Student: The target is the AraC/XylS-type helix-turn-helix domain of the Neisseria gonorrhoeae regulator MtrA: KRLGHLIQKVIDKPEDEWNIDKMVAAANMSRAQLMRRFKSQVGLSPHAFVNHIRLQKGALLLKKTPDSVLEVALSVGFQSETHFGKAFKRQYHVSPGQYRKE

The starting binder is an antibody Fv: VH: QVQLVQSGAEVKKPGASVKVSCKGSGYIFKLFAIHWVRQAPGQRLEWIGEIHPFIRFTKYNQKFKGRVTLTVDISASTAYMELSSLRSEDTAVYYCARLVNYGARWLDIWGQGTLVTVSS VL: DVVMTQSPLSLPVTPGEPASISCRSSQSLLNDNGYTDLNWYLQKPGQSPQLLIYGASNRFSGVPDRFSGSGSGTDFTLKISRVEAEDVGVYYCMQTIQLPYTFGQGTKVEIK

A model of the two together, with the target as the first chain:
Amino acid sequence: KRLGHLIQKVIDKPEDEWNIDKMVAAANMSRAQLMRRFKSQVGLSPHAFVNHIRLQKGALLLKKTPDSVLEVALSVGFQSETHFGKAFKRQYHVSPGQYRKE
Amino acid sequence: QVQLVQSGAEVKKPGASVKVSCKGSGYIFKLFAIHWVRQAPGQRLEWIGEIHPFIRFTKYNQKFKGRVTLTVDISASTAYMELSSLRSEDTAVYYCARLVNYGARWLDIWGQGTLVTVSS
Amino acid sequence: DVVMTQSPLSLPVTPGEPASISCRSSQSLLNDNGYTDLNWYLQKPGQSPQLLIYGASNRFSGVPDRFSGSGSGTDFTLKISRVEAEDVGVYYCMQTIQLPYTFGQGTKVEIK
């Protein structure tokens, strides 16, 4: 399935630069089709989905490695620790630092 | 299409435990948090807790501290809520629901509900 | 905990008549992303809740355009421009700004 192919690629390497052109190419469908299919079948925009997966990988790295929050944020594809921290707390109701301690 | 299907009604005595299942289909189960909400007869909806399946991260309403355990079986695409030390006031319909976070956040898909009756 | 207060709690209506339901929160529901974490649900008799409005004003897919949401901060309104028989049930507002998520008391809409 074309959407499923894109989803799997994002799950495998969320840290890649997932701009709309790359997602369209990976899904082999038009931009309009991609936006509609993501909203209807996933419930998130393509961008929100990528960040969702990046946060999941970030959560795993916070528990499994001694890397700093900044290092984790950058390694999963966020532009800054601040953006990562806000998105992480929004998703999980705790800061990355607090999550690591729990 | 996307749905959450819950286990059937239960009748329990005070002090017992109940475990309600919630099976997801039509979407990638492990990627979305499952929330649990209950509704006692004639009462408002009350949030119980959430579980993020992939990272197995949970949060609970403090009202239920120590009595609720949320778990998942990812291979079965199923979430479970176990409530222990049941009291008559735990009589309610229990729902599971999927959380969507897209700027704002909301529960978009709900299970059909599971009636749990606690009576002597 | 964020307290959600609805009014009225009972709203008898004649079909074709407009209906308006108010919801007030004990704190602002505006999140850090500039969105409002206020949602409206309808629970029809014998059914689970169904989403009508998310983010204070956005109709969920498949929801008729007679339903509209408005408001910001702490004061919100759900409007039904012309109530139909299928609209009976209990309407709930819900906040998702912080845990525990909380619901209003419900507004029972019924024909008469």

Where do they meet?

Tutor: All structures and binding outcomes here come from prediction, not measurement. HC and LC mark the antibody's heavy and light chains, each numbered sequentially; other residues belong to the target. The site is mostly helical. HC CDR1 lies against L44 and F49, HC CDR2 covers A59, L60, Y92 and Y99, and HC CDR3 joins the LC around R90 and H93.

Student: With that design as the baseline, does HC R105I give the target a stronger partner?

Tutor: No, a roughly equivalent one is predicted. This CDR3 arginine hydrogen-bonds to the R90 backbone and touches H93, but puts two positive charges close together. Isoleucine only rests against R90, so lost contacts may offset relieved repulsion.

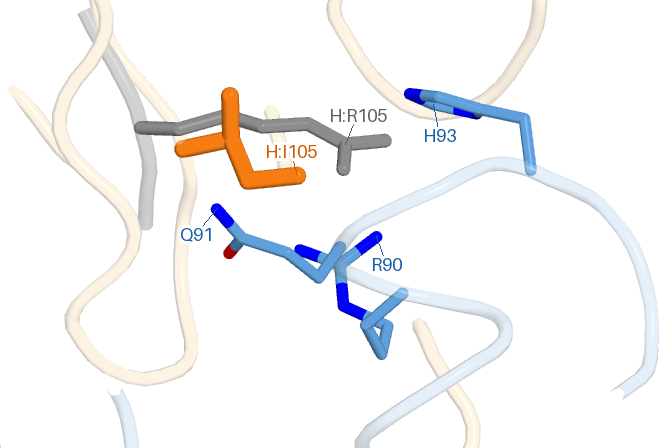
HC R105I beside target R90, Q91 and H93, with the old side chain gray, the new one orange and the target blue. These views use one predicted model apiece and draw its polar contacts as dashes; the description keeps to bonds found in a majority of the models.

Student: True or false: HC I55L would favor binding.

Tutor: False; predicted binding is far worse. This CDR2 isoleucine nestles among A59, L60, Y92 and Y99, while the leucine mutant cannot be placed reliably. Both are hydrophobic, so the patch probably depends on shape.

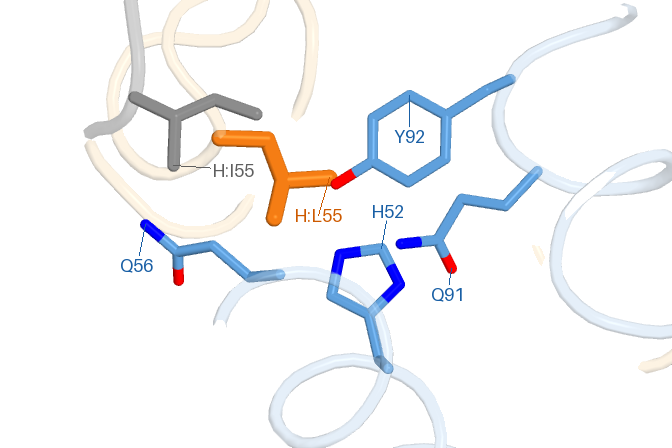
HC I55L near target H52, Q56, Q91 and Y92, with the old binder overlaid on the new pose.

Student: Is HC K30T with LC N31A beneficial, detrimental or neutral?

Tutor: Highly beneficial in the model, and this mutant becomes the baseline. In HC CDR1, lysine only grazes Q56, whereas threonine's backbone hydrogen-bonds to it. In LC CDR1, alanine gives up most of asparagine's contact with R90. The HC loop may settle better, but neither substitution can be credited alone.

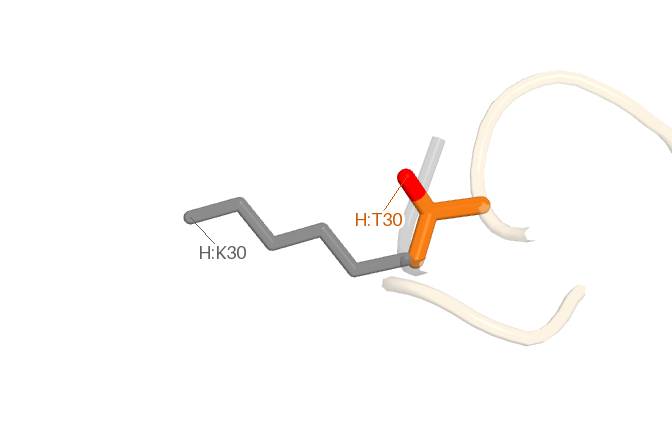
A close-up of HC K30T.

Student: Does LC Y101H tighten or loosen the modelled complex?

Tutor: It loosens it. This CDR3 tyrosine lies against H93 and hydrogen-bonds to it, while the shorter histidine hardly reaches. HC R105 picks up contacts with H93, apparently without compensating, and HC L31 loses its hold on target H52.

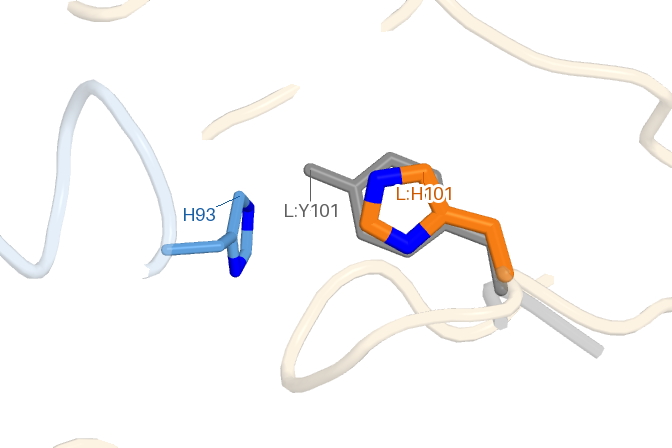
LC Y101H beside target H93.

Student: Does the HC T30H, HC L31V mutant outperform the baseline?

Tutor: No, they are predicted to perform alike. Both positions keep their backbone hydrogen bonds, to target Q56 and H52 respectively, and valine still touches F49. Bonds made through the backbone plausibly tolerate different side chains.

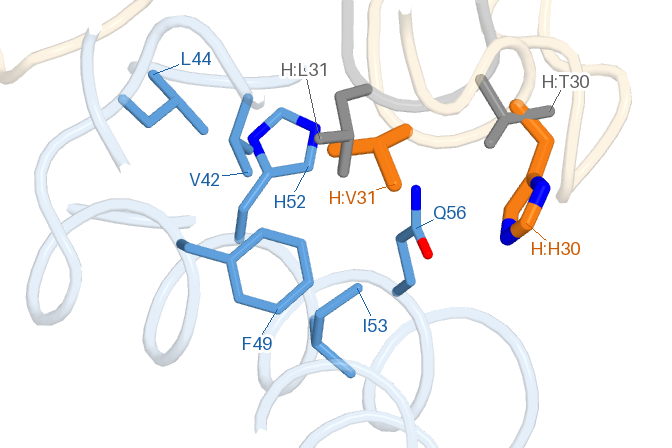
HC T30H and L31V among target F49, H52, Q56 and their neighbors.

Student: Does HC F54T with HC R105E make a stronger partner?

Tutor: No, a weaker one is expected. In CDR2, phenylalanine spans Q56 and L60, but threonine reaches only Q56. Glutamate removes the like-charge pairing with R90 and bonds to H93, yet loses the bond to the R90 backbone. HC N101 also loses its bond to Q91. Either substitution could be responsible.

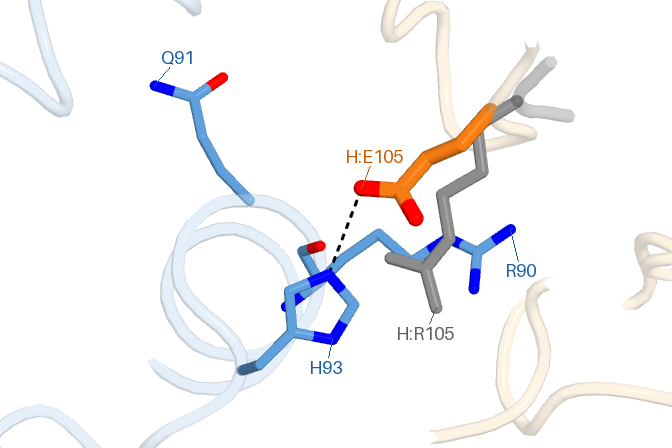
HC R105E beside target R90, Q91 and H93.

Student: True or false: LC D37E would favor binding.

Tutor: False; predicted binding is essentially unaffected. This CDR1 aspartate forms a salt bridge with R90, while the longer glutamate finds no lasting contact. The bridge seems dispensable here, perhaps because HC N101 gains a bond to the R90 backbone.

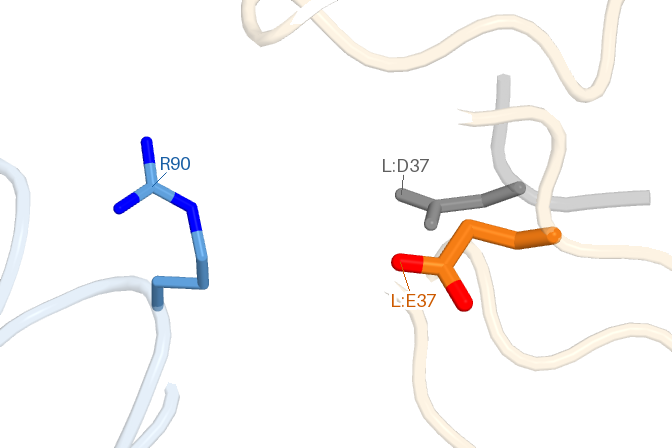
LC D37E beside target R90.

Student: Which label fits HC N101L: beneficial, detrimental or neutral?

Tutor: Beneficial, by prediction, so it joins the baseline. In CDR3, asparagine's hydrogen bond to Q91 gives way to leucine packing against both R90 and Q91. Those polar residues have hydrocarbon stems, which probably suit a nonpolar neighbor.

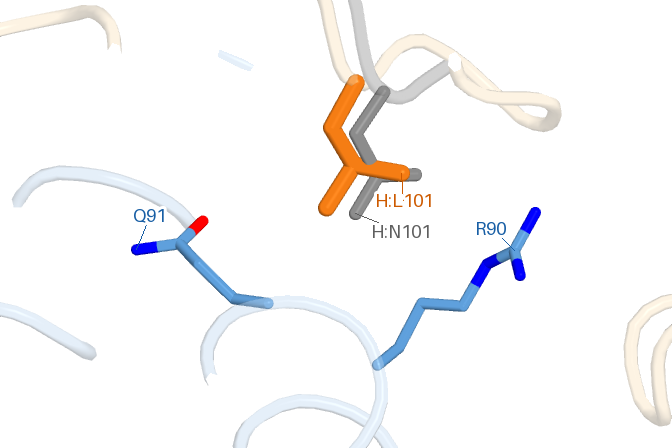
HC N101L beside target R90 and Q91.

Student: Does LC N33D tighten or loosen the complex?

Tutor: Neither; modelled binding is about unchanged. This CDR1 asparagine only brushes R90, and aspartate forms a salt bridge with it. Meanwhile HC L31 loses contact with target H52, and HC Y102 with S45. Those losses, or the cost of stripping water from charges, may cancel the gain.

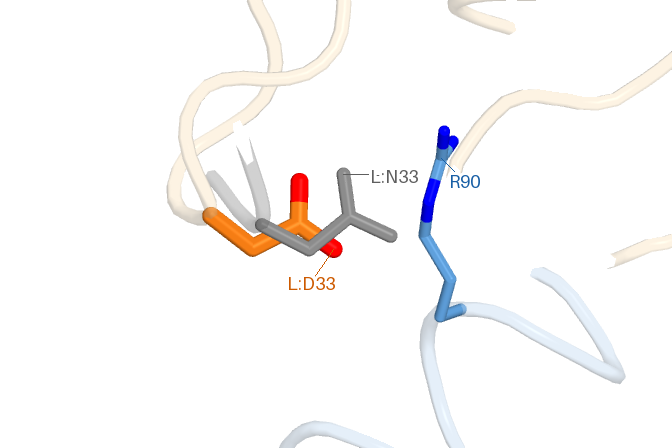
LC N33D beside target R90.

Student: Does HC H52V with LC L99K outperform the baseline?

Tutor: No, it is predicted to underperform by a wide margin. The HC CDR2 histidine normally leans on Y92 and the LC CDR3 leucine on H93. The mutant has no trustworthy pose, so contacts cannot say whether the lost ring or the added charge is to blame.

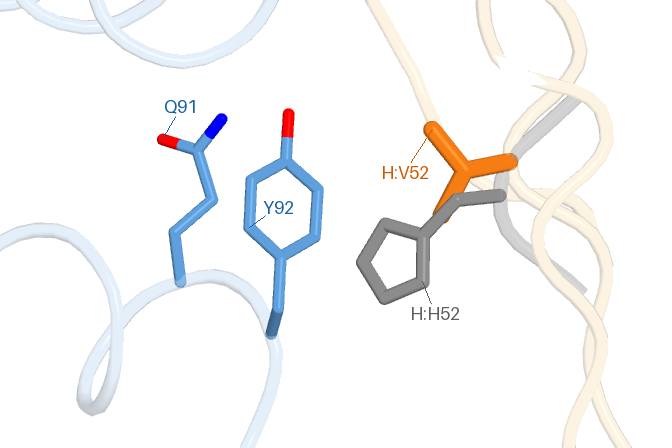
HC H52V beside target Q91 and Y92.

Student: Would HC F54T with LC I97Y give a stronger partner?

Tutor: No, an equivalent one in the model. Threonine again loses L60, while tyrosine in LC CDR3 stays peripheral, like isoleucine, just skimming H93. So the HC F54 ring is not essential in every setting.

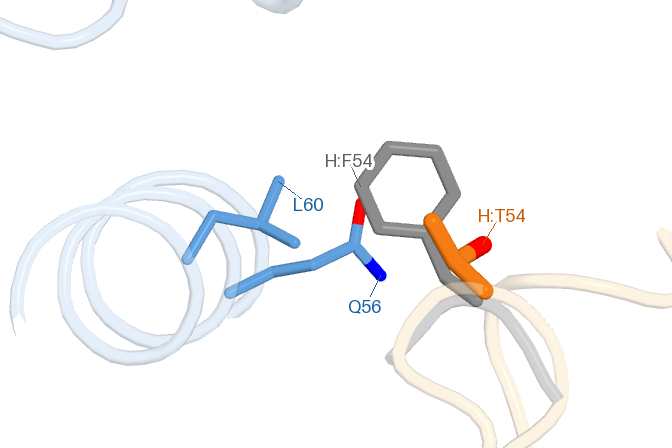
HC F54T beside target Q56 and L60.

Student: True or false: LC N33Q with LC Y101T would favor binding.

Tutor: False; computed binding stays about level. Glutamine only grazes K86 and R90, and threonine gives up tyrosine's contacts with H93. HC R105 bonds to H93 instead, but it also does so with LC Y101H, so that does not explain their different outcomes.

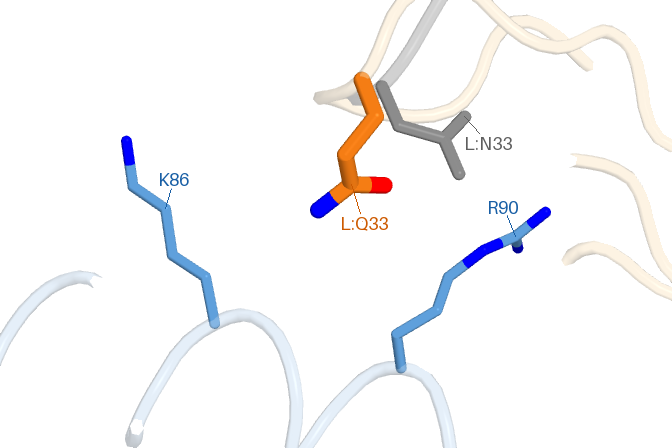
LC N33Q beside target K86 and R90.

Student: How would you label HC R105I with LC Y101F?

Tutor: Detrimental to predicted binding. Isoleucine loses H93 and the bond to the R90 backbone, while phenylalanine lacks tyrosine's hydrogen-bonding hydroxyl and scarcely meets H93. HC R105I alone is neutral on an earlier baseline, which suggests the cost comes from phenylalanine or from weakening both contacts with H93 together.

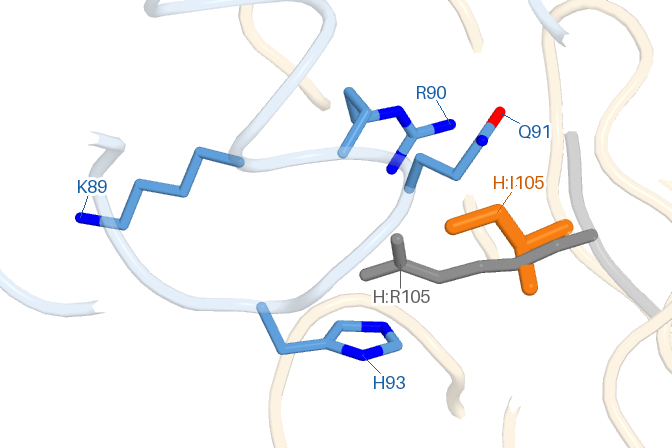
HC R105I beside target K89, R90, Q91 and H93.

Student: Does HC F57Y with HC Y102D tighten or loosen the complex?

Tutor: It tightens the modelled complex and becomes the baseline. In CDR2, tyrosine keeps the ring's contacts with Y92, V94 and Y99 and adds a hydrogen bond to target E102, which loses its salt bridge to HC K59. In CDR3, aspartate replaces packing against S45 with hydrogen bonds to its side chain and backbone, and touches A48. Either set of bonds could explain the gain.

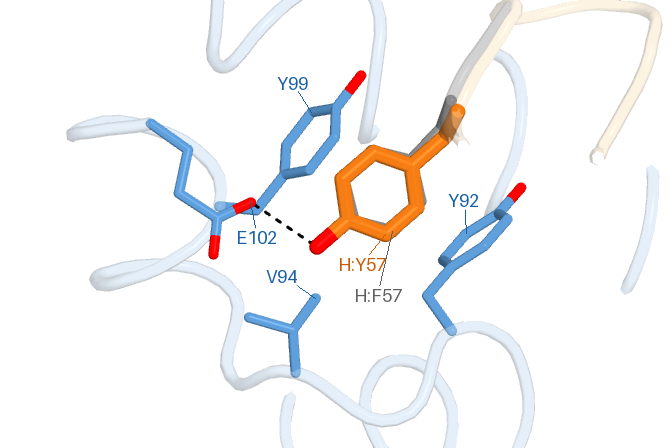
HC F57Y among target Y92, V94, Y99 and E102.

Student: Does the LC D37Y, LC L99H mutant outperform the baseline?

Tutor: No, its predicted binding is far weaker. Tyrosine trades the R90 salt bridge for a hydrogen bond, and histidine, like leucine, touches H93. Elsewhere, HC L31 and HC F32 lose L44, and HC I55 loses Y99. Since LC D37E sheds the bridge harmlessly, tyrosine's bulk or histidine's polarity is a likelier cause.

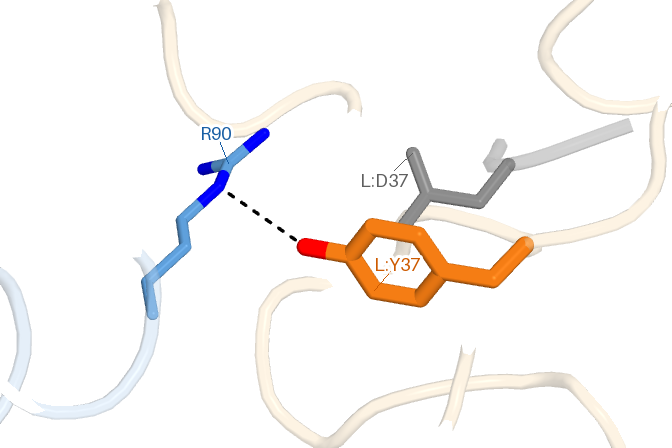
LC D37Y beside target R90.

Student: Does HC H52F give the target a stronger partner?

Tutor: No, a comparable one is predicted, so the baseline stands. Phenylalanine keeps histidine's contact with Y92 and adds Q91, suggesting that either flat ring serves.

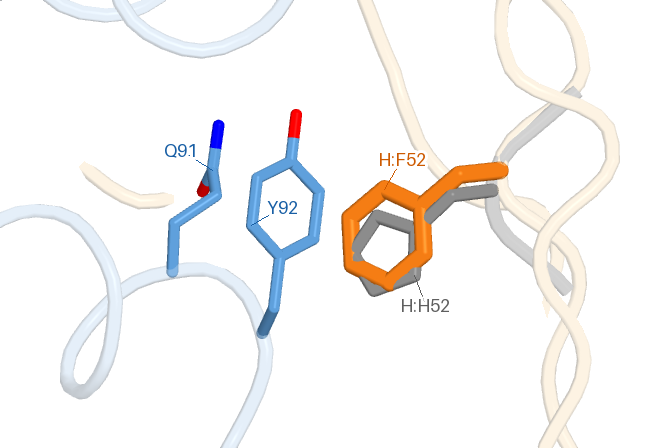
HC H52F beside target Q91 and Y92.

Student: Which design is best overall?

Tutor: The one carrying HC K30T, F57Y, N101L and Y102D with LC N31A, predicted to bind far better than the start: VH: QVQLVQSGAEVKKPGASVKVSCKGSGYIFTLFAIHWVRQAPGQRLEWIGEIHPFIRYTKYNQKFKGRVTLTVDISASTAYMELSSLRSEDTAVYYCARLVLDGARWLDIWGQGTLVTVSS VL: DVVMTQSPLSLPVTPGEPASISCRSSQSLLADNGYTDLNWYLQKPGQSPQLLIYGASNRFSGVPDRFSGSGSGTDFTLKISRVEAEDVGVYYCMQTIQLPYTFGQGTKVEIK

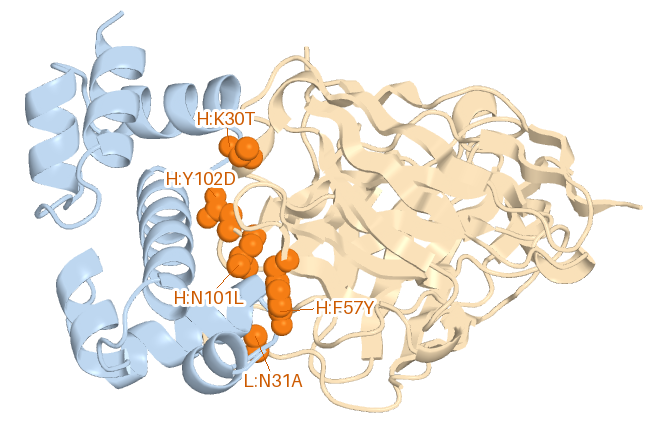
The final complex, with the target pale blue, the binder pale orange and side chains that differ from the start as orange spheres.

Student: What does this target want from a binder?

Tutor: The predictions favor a fitted hydrophobic surface over L60, Y92 and Y99, with isoleucine at HC 55 and rings at HC 52 and HC 57. HC L31 and HC F32 cover the region around L44, and leucine at HC 101 suits the stems of R90 and Q91. They also favor hydrogen bonds from the HC T30 backbone to Q56, HC Y57 to E102 and HC D102 to S45, though each comes from a paired substitution. Around H93, they support keeping LC L99 and LC Y101.

They argue against leucine at HC 55 and histidine at LC 101. On paired evidence only, they also discourage valine at HC 52, tyrosine at LC 37, polar replacements for LC L99, and combining HC R105I with LC Y101F or HC R105E with HC F54T. Simply adding a salt bridge to R90 brings no predicted gain.